Side-chain chemistry of a nanobody against a DUF3253 protein

A surface that mixes oily and acidic side chains poses a double problem, because a binder has to cover the nonpolar groups without leaving nearby charges cut off from water and unpaired. The site considered here, on a DUF3253 domain-containing protein from Chloroflexota, was such a surface, with aromatic, aliphatic and acidic residues spread over helices and loops. All structures and binding effects described below were computed, and none was measured.

Target sequence: MPKPRKIRISDEAVFETILQLCAASWPDETVRPEDIAMTLYEPEWQALTKRIRLAVKQLAEAGHVQILRKGKPVSPDDFKGVYRVQLSDSFWHDTSDELITPAE

Starting nanobody sequence: EVKLVESGGGLVQPGGSLRLSCAASGFSINIYTVGWYRQTPGKQRDLVADINPSGNARYGDSVKGRFTISRDNTKNTVYLQMNSLKPEDTAVYYCAARLPFLRDRGYWGQGTQVTVSS

Folding the sequences together gives this model.
């Protein structure tokens, strides 16, 4: 029988955690997806890897973050493998009020 | 733990001024829209003013030209300068921090009383 989980993590909590960690390291450092996952759910953080990748993609498409591979920005449509996350310049200068919705 | 603490409320005569402060702890306000809401008993909280991460401010129609909101990210604090106060401004003033592009994601302070009376 599956174990009941203690805490259910909302999509909004995932988005907020990404942004908080990126803000704490901005502009000098970038954020690993593993750090985001461990902040959200340390006991079984590996289970969040796909949710975090999707949330990062959505935030990047909305212009709030940028995705980096080997220190270089990459398209949110093509970022397989190791990546890092950073607030985009547009986050600070052109923040949209449009709601971010989870992928279908 | 995330916490917002309001201060600067009190009793003031009509035409007077007050400056409210909202100090955040447990998180940085730099990515949040931070604002002031006011409430009288039995009514909803109404937006007084807010200020987004870019420094752009919005004001309720009844306070435009009299109130000024500002943020100081280095002190993790948002201010509301209230001038030309009227009895109608009497309310509990609440500070709130939110990410406007995320629904239902916000934090509230406990409130500070402002009373404008002769």
């Amino acid at each position: 029988m599956p174990k009941p989980r203690k805490i259910r993590i909302s999509d909004e909590a995932v988005f907020e955690t990404i942004l908080q960690l990126c803000a704490a390291s901005w502009p000098d450092e970038t954020v690993r997806p593993e750090d985001i996952a461990m902040t959200l759910y340390e006991p079984e953080w590996q289970a969040l890897t796909k949710r975090i990748r999707l949330a990062v993609k959505q935030l990047a498409e909305a212009g709030h973050v940028q995705i980096l591979r080997k220190g270089k920005p990459v398209s949110p449509d093509d970022f397989k493998g190791v990546y890092r996350v950073q607030l985009s310049d547009s986050f600070w200068h052109d923040t949209s009020d449009e709601l971010i919705t989870p992928a279908e | 733990e995330v916490k917002l603490v309001e201060s600067g409320g009190g009793l003031v005569q009509p035409g007077g001024s007050l400056r409210l402060s909202c100090a955040a702890s447990g998180f940085s306000i730099n990515i949040y829209t931070v604002g002031w809401y006011r409430q009288t008993p039995g009514k909803q909280r109404d937006l007084v003013a807010d200020i987004n991460p870019s420094g752009n401010a919005r004001y309720g129609d009844s306070v435009k030209g009299r109130f000024t909101i500002s943020r100081d990210n280095t002190k993790n604090t948002v201010y509301l300068q209230m001038n030309s106060l009227k009895p109608e401004d009497t309310a509990v003033y609440y500070c709130a921090a939110r990410l406007p592009f995320l629904r239902d994601r916000g934090y509230w302070g406990q409130g500070t009383q402002v009373t404008v009376s002769s």

Residues are numbered sequentially along each chain, without an antibody numbering scheme. In the starting model, Ile31 of the binder's CDR1 loop lay against target Leu19, Gln20 and Phe91, and binder Tyr32 hydrogen-bonded to target Glu16 and Gln20. CDR2 reached target Trp92, while CDR3 touched both the helix bearing Glu16 and the target loop bearing Ile100. Each mutant was made from the running best, initially this design, and compared with it.

The mutant Phe101Tyr/Arg105Leu/Tyr107Phe ranked far worse. Binder Phe101 had rested against target Leu19, His64, Phe91 and Ile100, while binder Arg105 and Tyr107 had given target Glu16 a salt bridge and a hydrogen bond. The mutations added a hydroxyl to the first ring and removed both polar groups from the other positions. No reliable binding geometry emerged, and the loss could not be assigned to any one change.

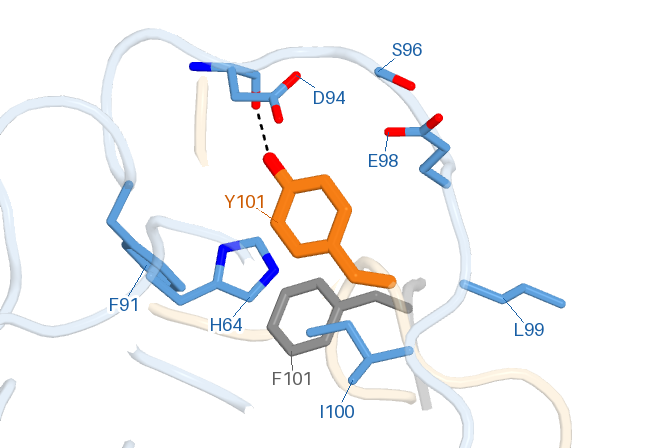
Phe101Tyr is shown near target His64, Phe91 and Ile100, with the old side chain gray, the new one orange and target residues blue. These views use one predicted model apiece and draw its polar contacts as dashes; some don't hold up in repeat predictions, and the text doesn't count them.

Phe101Lys alone was predicted to destabilize the complex. The phenylalanine had combined its side-chain contacts with a backbone hydrogen bond to target Ile100, whereas the lysine mutant could not be placed with confidence. A charged amine was probably costly to bury among mostly nonpolar neighbors.

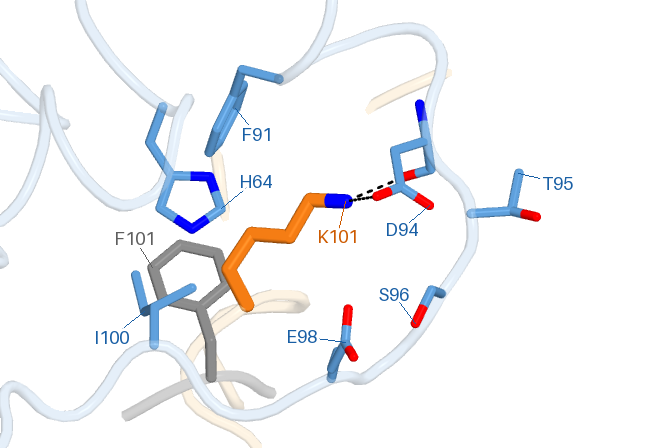
Phe101Lys is shown with target His64, Phe91, Glu98 and Ile100.

With Asn52His/Ser54Gly/Arg105Asn, predicted affinity increased. In CDR2, Asn52 had lacked a steady partner, but histidine lay against target Trp92 and Asp94. Gly54 gave up the serine's hydrogen bond to the target Trp92 backbone, and Asn105 in CDR3 lost the arginine's contacts, including its salt bridge. The nanobody shifted, bringing its Tyr32 against target Glu16 and its Pro53 and Pro100 against target Phe91, while its Leu102 left target Phe15. The new fit may have outweighed the lost polar bonds, though no single mutation could be credited. All three were carried forward.

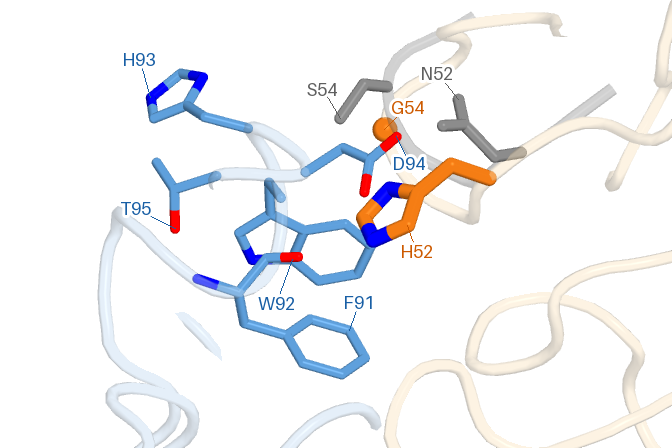
Asn52His and Ser54Gly are shown beside the target segment from Phe91 to Thr95.

Leu102Phe was predicted to be neutral and was not kept. This CDR3 leucine touched target Glu12 and Pro102, and the larger ring added target Phe15 and Ile100. Extra contact therefore did not automatically improve the ranking.

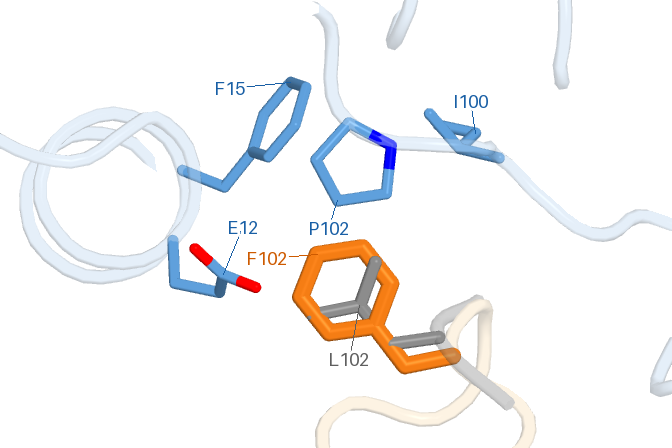
Leu102Phe is shown among target Glu12, Phe15, Ile100 and Pro102.

His52Ser ranked about the same as the running best. The short serine lost the histidine's contacts with target Trp92 and Asp94 and made no lasting replacements. Those contacts apparently contributed little, which cautioned against crediting histidine alone for the earlier gain. His52 stayed.

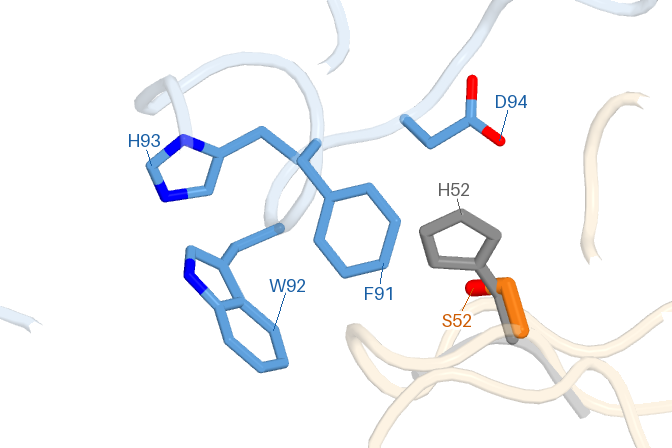
His52Ser is shown next to target Trp92, His93 and Asp94.

His52Arg left predicted affinity essentially unchanged and was set aside. Arginine traded the histidine's partners for contact with target Thr95 and a salt bridge to target Asp97. An ion pair may only just repay the cost of stripping water from its charges and ordering a long side chain.

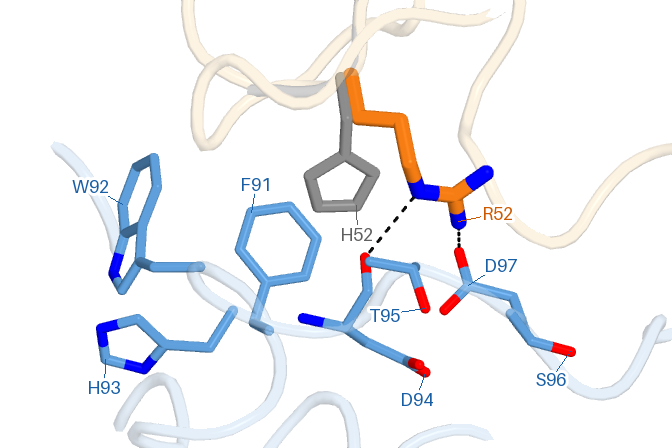
His52Arg is shown with target Trp92, Asp94, Thr95 and Asp97.

Phe101Tyr, now on its own, was computed to be unfavorable. In the running best, binder Phe101 sat in a pocket formed by target Phe15, Leu19, Leu59, His64 and Ile100. Tyrosine kept these neighbors but lost the backbone hydrogen bond to Ile100. Its hydroxyl probably suited the largely nonpolar pocket poorly and may have nudged the main chain out of line.

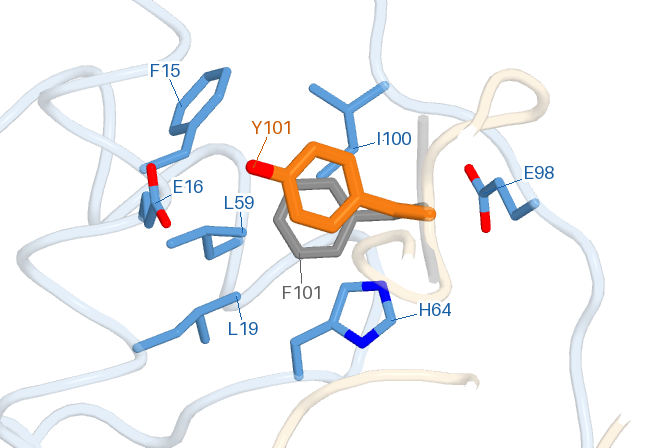
Phe101Tyr is shown among target Phe15, Leu19, Leu59, His64 and Ile100.

Ser28Thr in CDR1 was predicted to be neutral, and serine was retained. It had only grazed target Gln20, and threonine found no consistent partner, so there was little for the added methyl group to disturb.

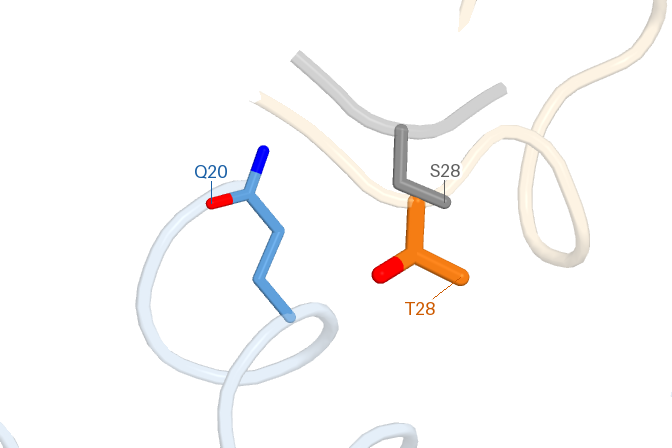
Ser28Thr is shown near target Gln20.

Phe101His was predicted to destabilize the complex greatly. Histidine still met target Phe15, Leu59 and His64, but lost Leu19 and Ile100 along with the backbone hydrogen bond. A flat aromatic ring was evidently not enough, probably because imidazole is much more polar than phenyl.

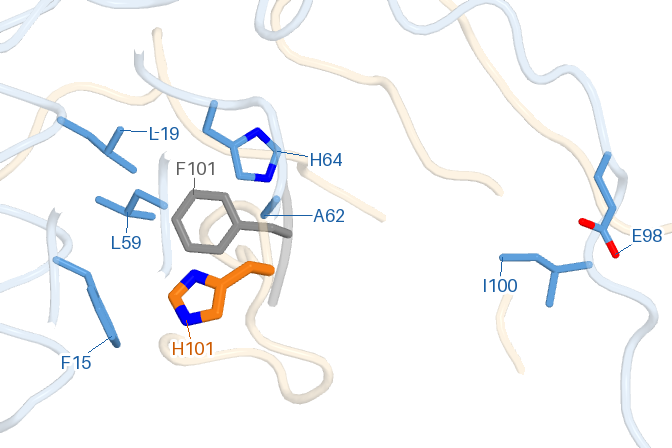
Phe101His is shown with target Phe15, Leu19, Leu59, His64 and Ile100.

Ile31Gln/Gly54Val/Phe101Glu ranked far worse. It made the binder polar where Ile31 had covered target Leu19 and Phe91, added bulk near target Trp92, and offered a carboxylate to the pocket around binder position 101. Any of these could have hurt, and the mutant gave no trustworthy arrangement in which to examine them.

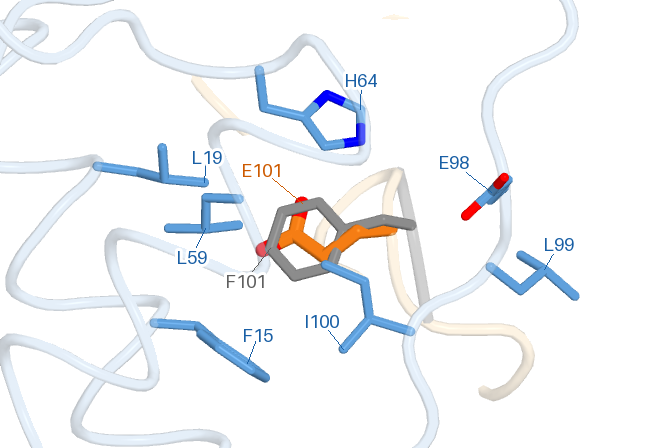
Phe101Glu is shown near target Phe15, Leu59 and His64, with the mutant laid onto the earlier design's pose.

With Phe101Gly, predicted affinity decreased. Glycine preserved the backbone hydrogen bond to target Ile100 but surrendered all of the ring's contacts. The bond alone thus seemed unable to compensate for an empty pocket, and glycine may also have loosened the loop.

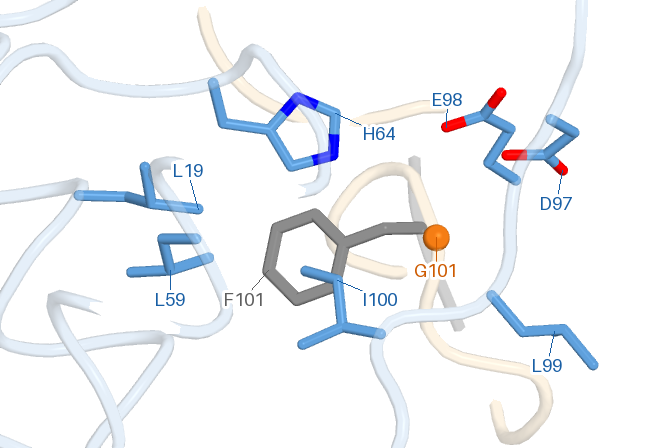
Phe101Gly is shown with target Leu19, Leu59, His64 and Ile100.

Leu99Asn in CDR3 was predicted to be deleterious. The leucine had leaned on target Phe15 and Glu16, whereas asparagine only brushed target Leu19. The nanobody moved, so that its Pro100 left target Phe91 and its Phe101 exchanged target Leu19 for Ala62. Binder Leu102 took up contact with target Phe15 and Glu16 without making good the loss. Since leucine and asparagine are similar in size, polarity was the likelier cause.

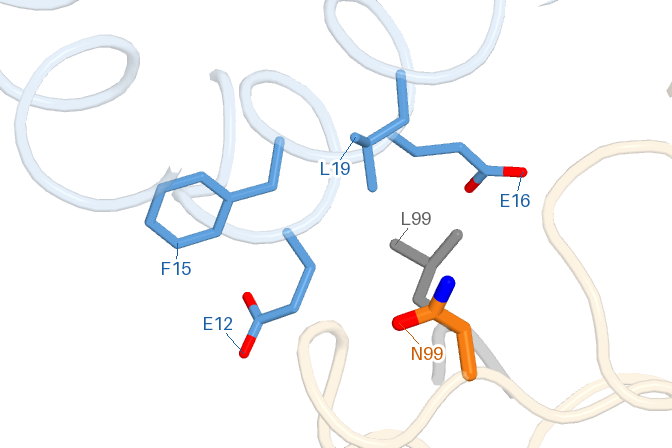
Binder Leu99Asn is shown facing target Glu12, Phe15, Glu16 and Leu19.

Phe101Ile was predicted to stabilize the complex and joined the running best. Isoleucine kept target Phe15, Leu59 and Ile100, along with the backbone hydrogen bond, and touched target Ala62 in place of Leu19 and His64. Binder Leu102 also gained target Phe15 and Ile100. Read alongside the other substitutions here, this suggested that the pocket preferred a purely hydrocarbon side chain, and that a compact, branched one fitted better than a ring.

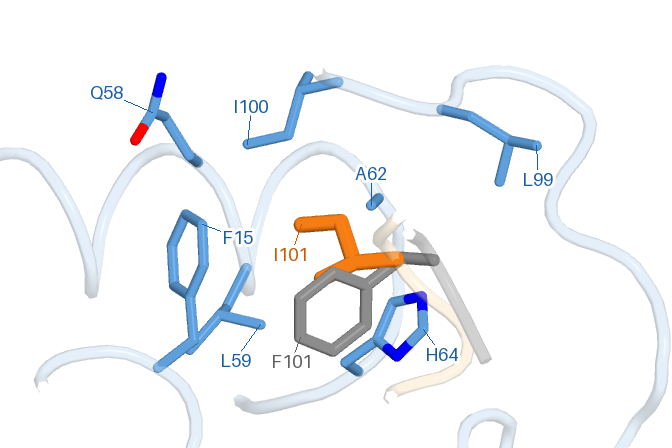
Phe101Ile is shown among target Phe15, Leu59, Ala62 and Ile100.

Ile31Asp/Pro100Arg/Arg103Tyr was computed to be highly unfavorable. Binder Ile31 and Pro100 had both touched target Phe91, and binder Arg103 had lain along target Leu99 and hydrogen-bonded to target Thr101. The mutant's placement was too uncertain to define new contacts. Putting charges beside Phe91 was a plausible cause, but the mutations were not tested separately.

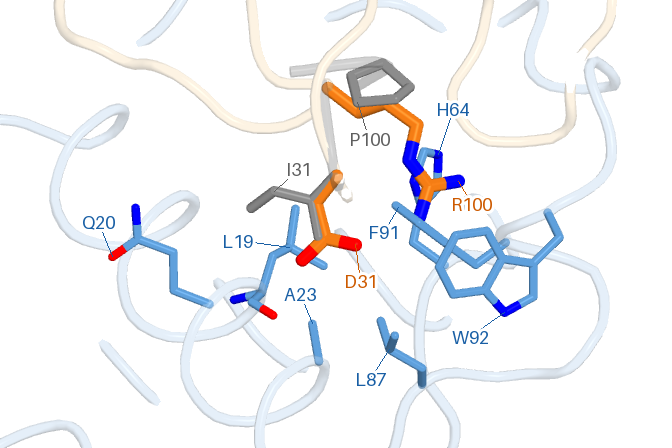
Pro100Arg and Ile31Asp are shown near target Leu19, Gln20, His64 and Phe91, with the mutant superimposed on the earlier design's pose.

Pro100Ile sharply decreased predicted affinity. The new side chain kept the proline's contact with target Phe91 and added target His64, while binder Ile101 lost target Ala62. These small changes did not explain so large an effect. Proline restricts the backbone, so it may have been holding CDR3 in a suitable shape.

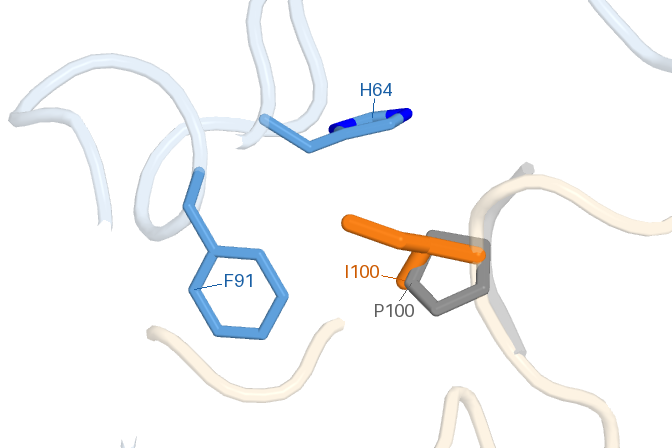
Binder Pro100Ile is shown beside target His64 and Phe91.

His52Asn, which restored the starting residue, ranked about the same and was not adopted. Where histidine had met target Trp92 and Asp94, asparagine only skimmed Asp94 and Thr95. Elsewhere, binder Ile101 gained target Gln58 and binder Leu102 lost target Ile100. Position 52 again appeared tolerant.

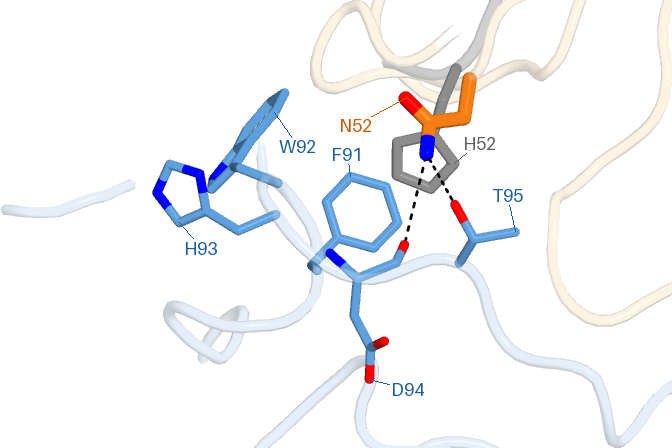
His52Asn is shown with target Trp92, Asp94 and Thr95.

Gly54Met/Asn56Glu/Arg103Leu was predicted to be strongly deleterious. Binder Gly54 and Asn56 had made only glancing contact with target Trp92 and Asp94, respectively, and no dependable complex was obtained for the mutant. Crowding at position 54, repulsion between the new glutamate and Asp94, and loss of the arginine's hydrogen bond to target Thr101 were all possible reasons.

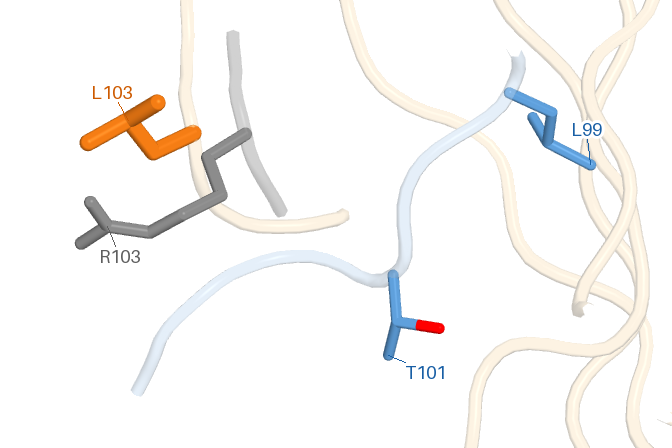
Arg103Leu is shown next to target Leu99 and Thr101.

Asn56Pro was computed to be neutral, leaving the running best as it was. Proline replaced a faint contact with target Asp94 by resting on target His93. Binder Ile101 gained target His64, while binder Tyr107 lost its hydrogen bond to target Glu16. These changes were perhaps minor or offset one another.

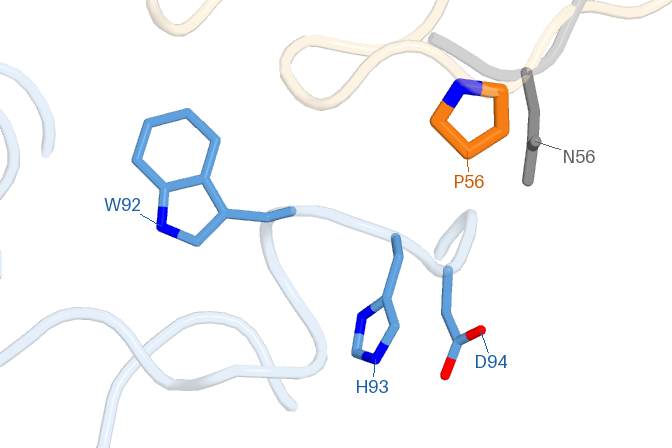
Asn56Pro is shown beside target Trp92, His93 and Asp94.

Tyr107Lys was predicted to be beneficial and was kept. At this end of CDR3, the tyrosine's hydrogen bond to target Glu16 gave way to a salt bridge with target Glu12, one helical turn away. Binder Ile101 also gained target Gln58 and His64. A flexible, positively charged side chain probably complemented this acidic face of the helix, although the adjustment in the pocket may have contributed.

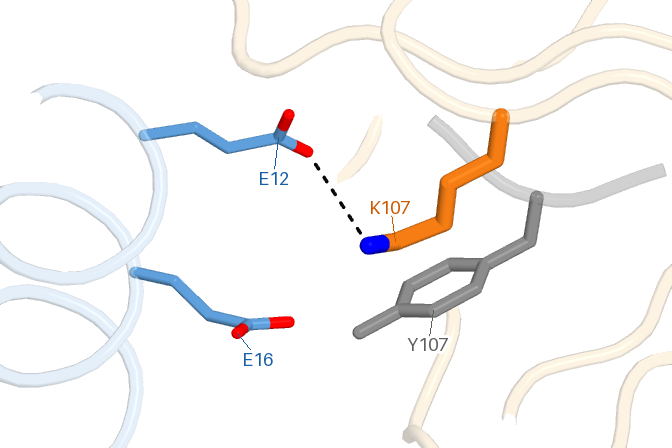
Tyr107Lys is shown with target Glu12 and Glu16.

The best design overall carried Asn52His/Ser54Gly/Phe101Ile/Arg105Asn/Tyr107Lys. It ranked far better than the start, and its interface was predicted with confidence.

Final nanobody sequence: EVKLVESGGGLVQPGGSLRLSCAASGFSINIYTVGWYRQTPGKQRDLVADIHPGGNARYGDSVKGRFTISRDNTKNTVYLQMNSLKPEDTAVYYCAARLPILRDNGKWGQGTQVTVSS

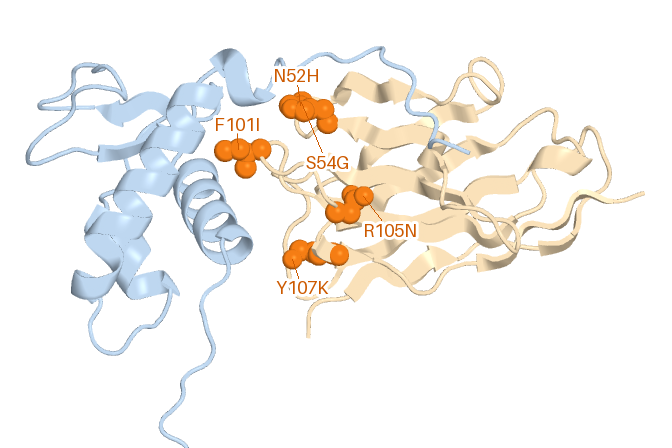
The whole final complex is shown with the target pale blue, the binder pale orange and the side chains that differ from the start as orange spheres.

Taken together, the predictions favored a nonpolar center with polar partners for the adjoining glutamates. Binder position 101 did best with isoleucine, which ended among target Phe15, Gln58, Leu59, Ala62 and His64. Beside it, leucine was preferred at 99, against target Phe15 and Glu16, and proline at 100, possibly for loop shape. Binder Ile31 covered target Leu19 and Phe91, and binder Pro53 met target Phe91 and Trp92, though neither was tested alone. On the acidic helix, the predictions favored binder Lys107 opposite target Glu12, with the unvaried binder Tyr32 hydrogen-bonding to target Glu12 and Glu16.

Binder His52, Gly54 and Asn105 were favored as a set, while positions 28, 52, 56 and 102 tolerated the single mutations tried. The predictions argued against polar, charged or absent side chains at 101, asparagine at 99 and isoleucine at 100. Less certainly, because the evidence came only from combined mutations, they also argued against a polar residue at 31, bulk at 54 and the loss of binder Arg103.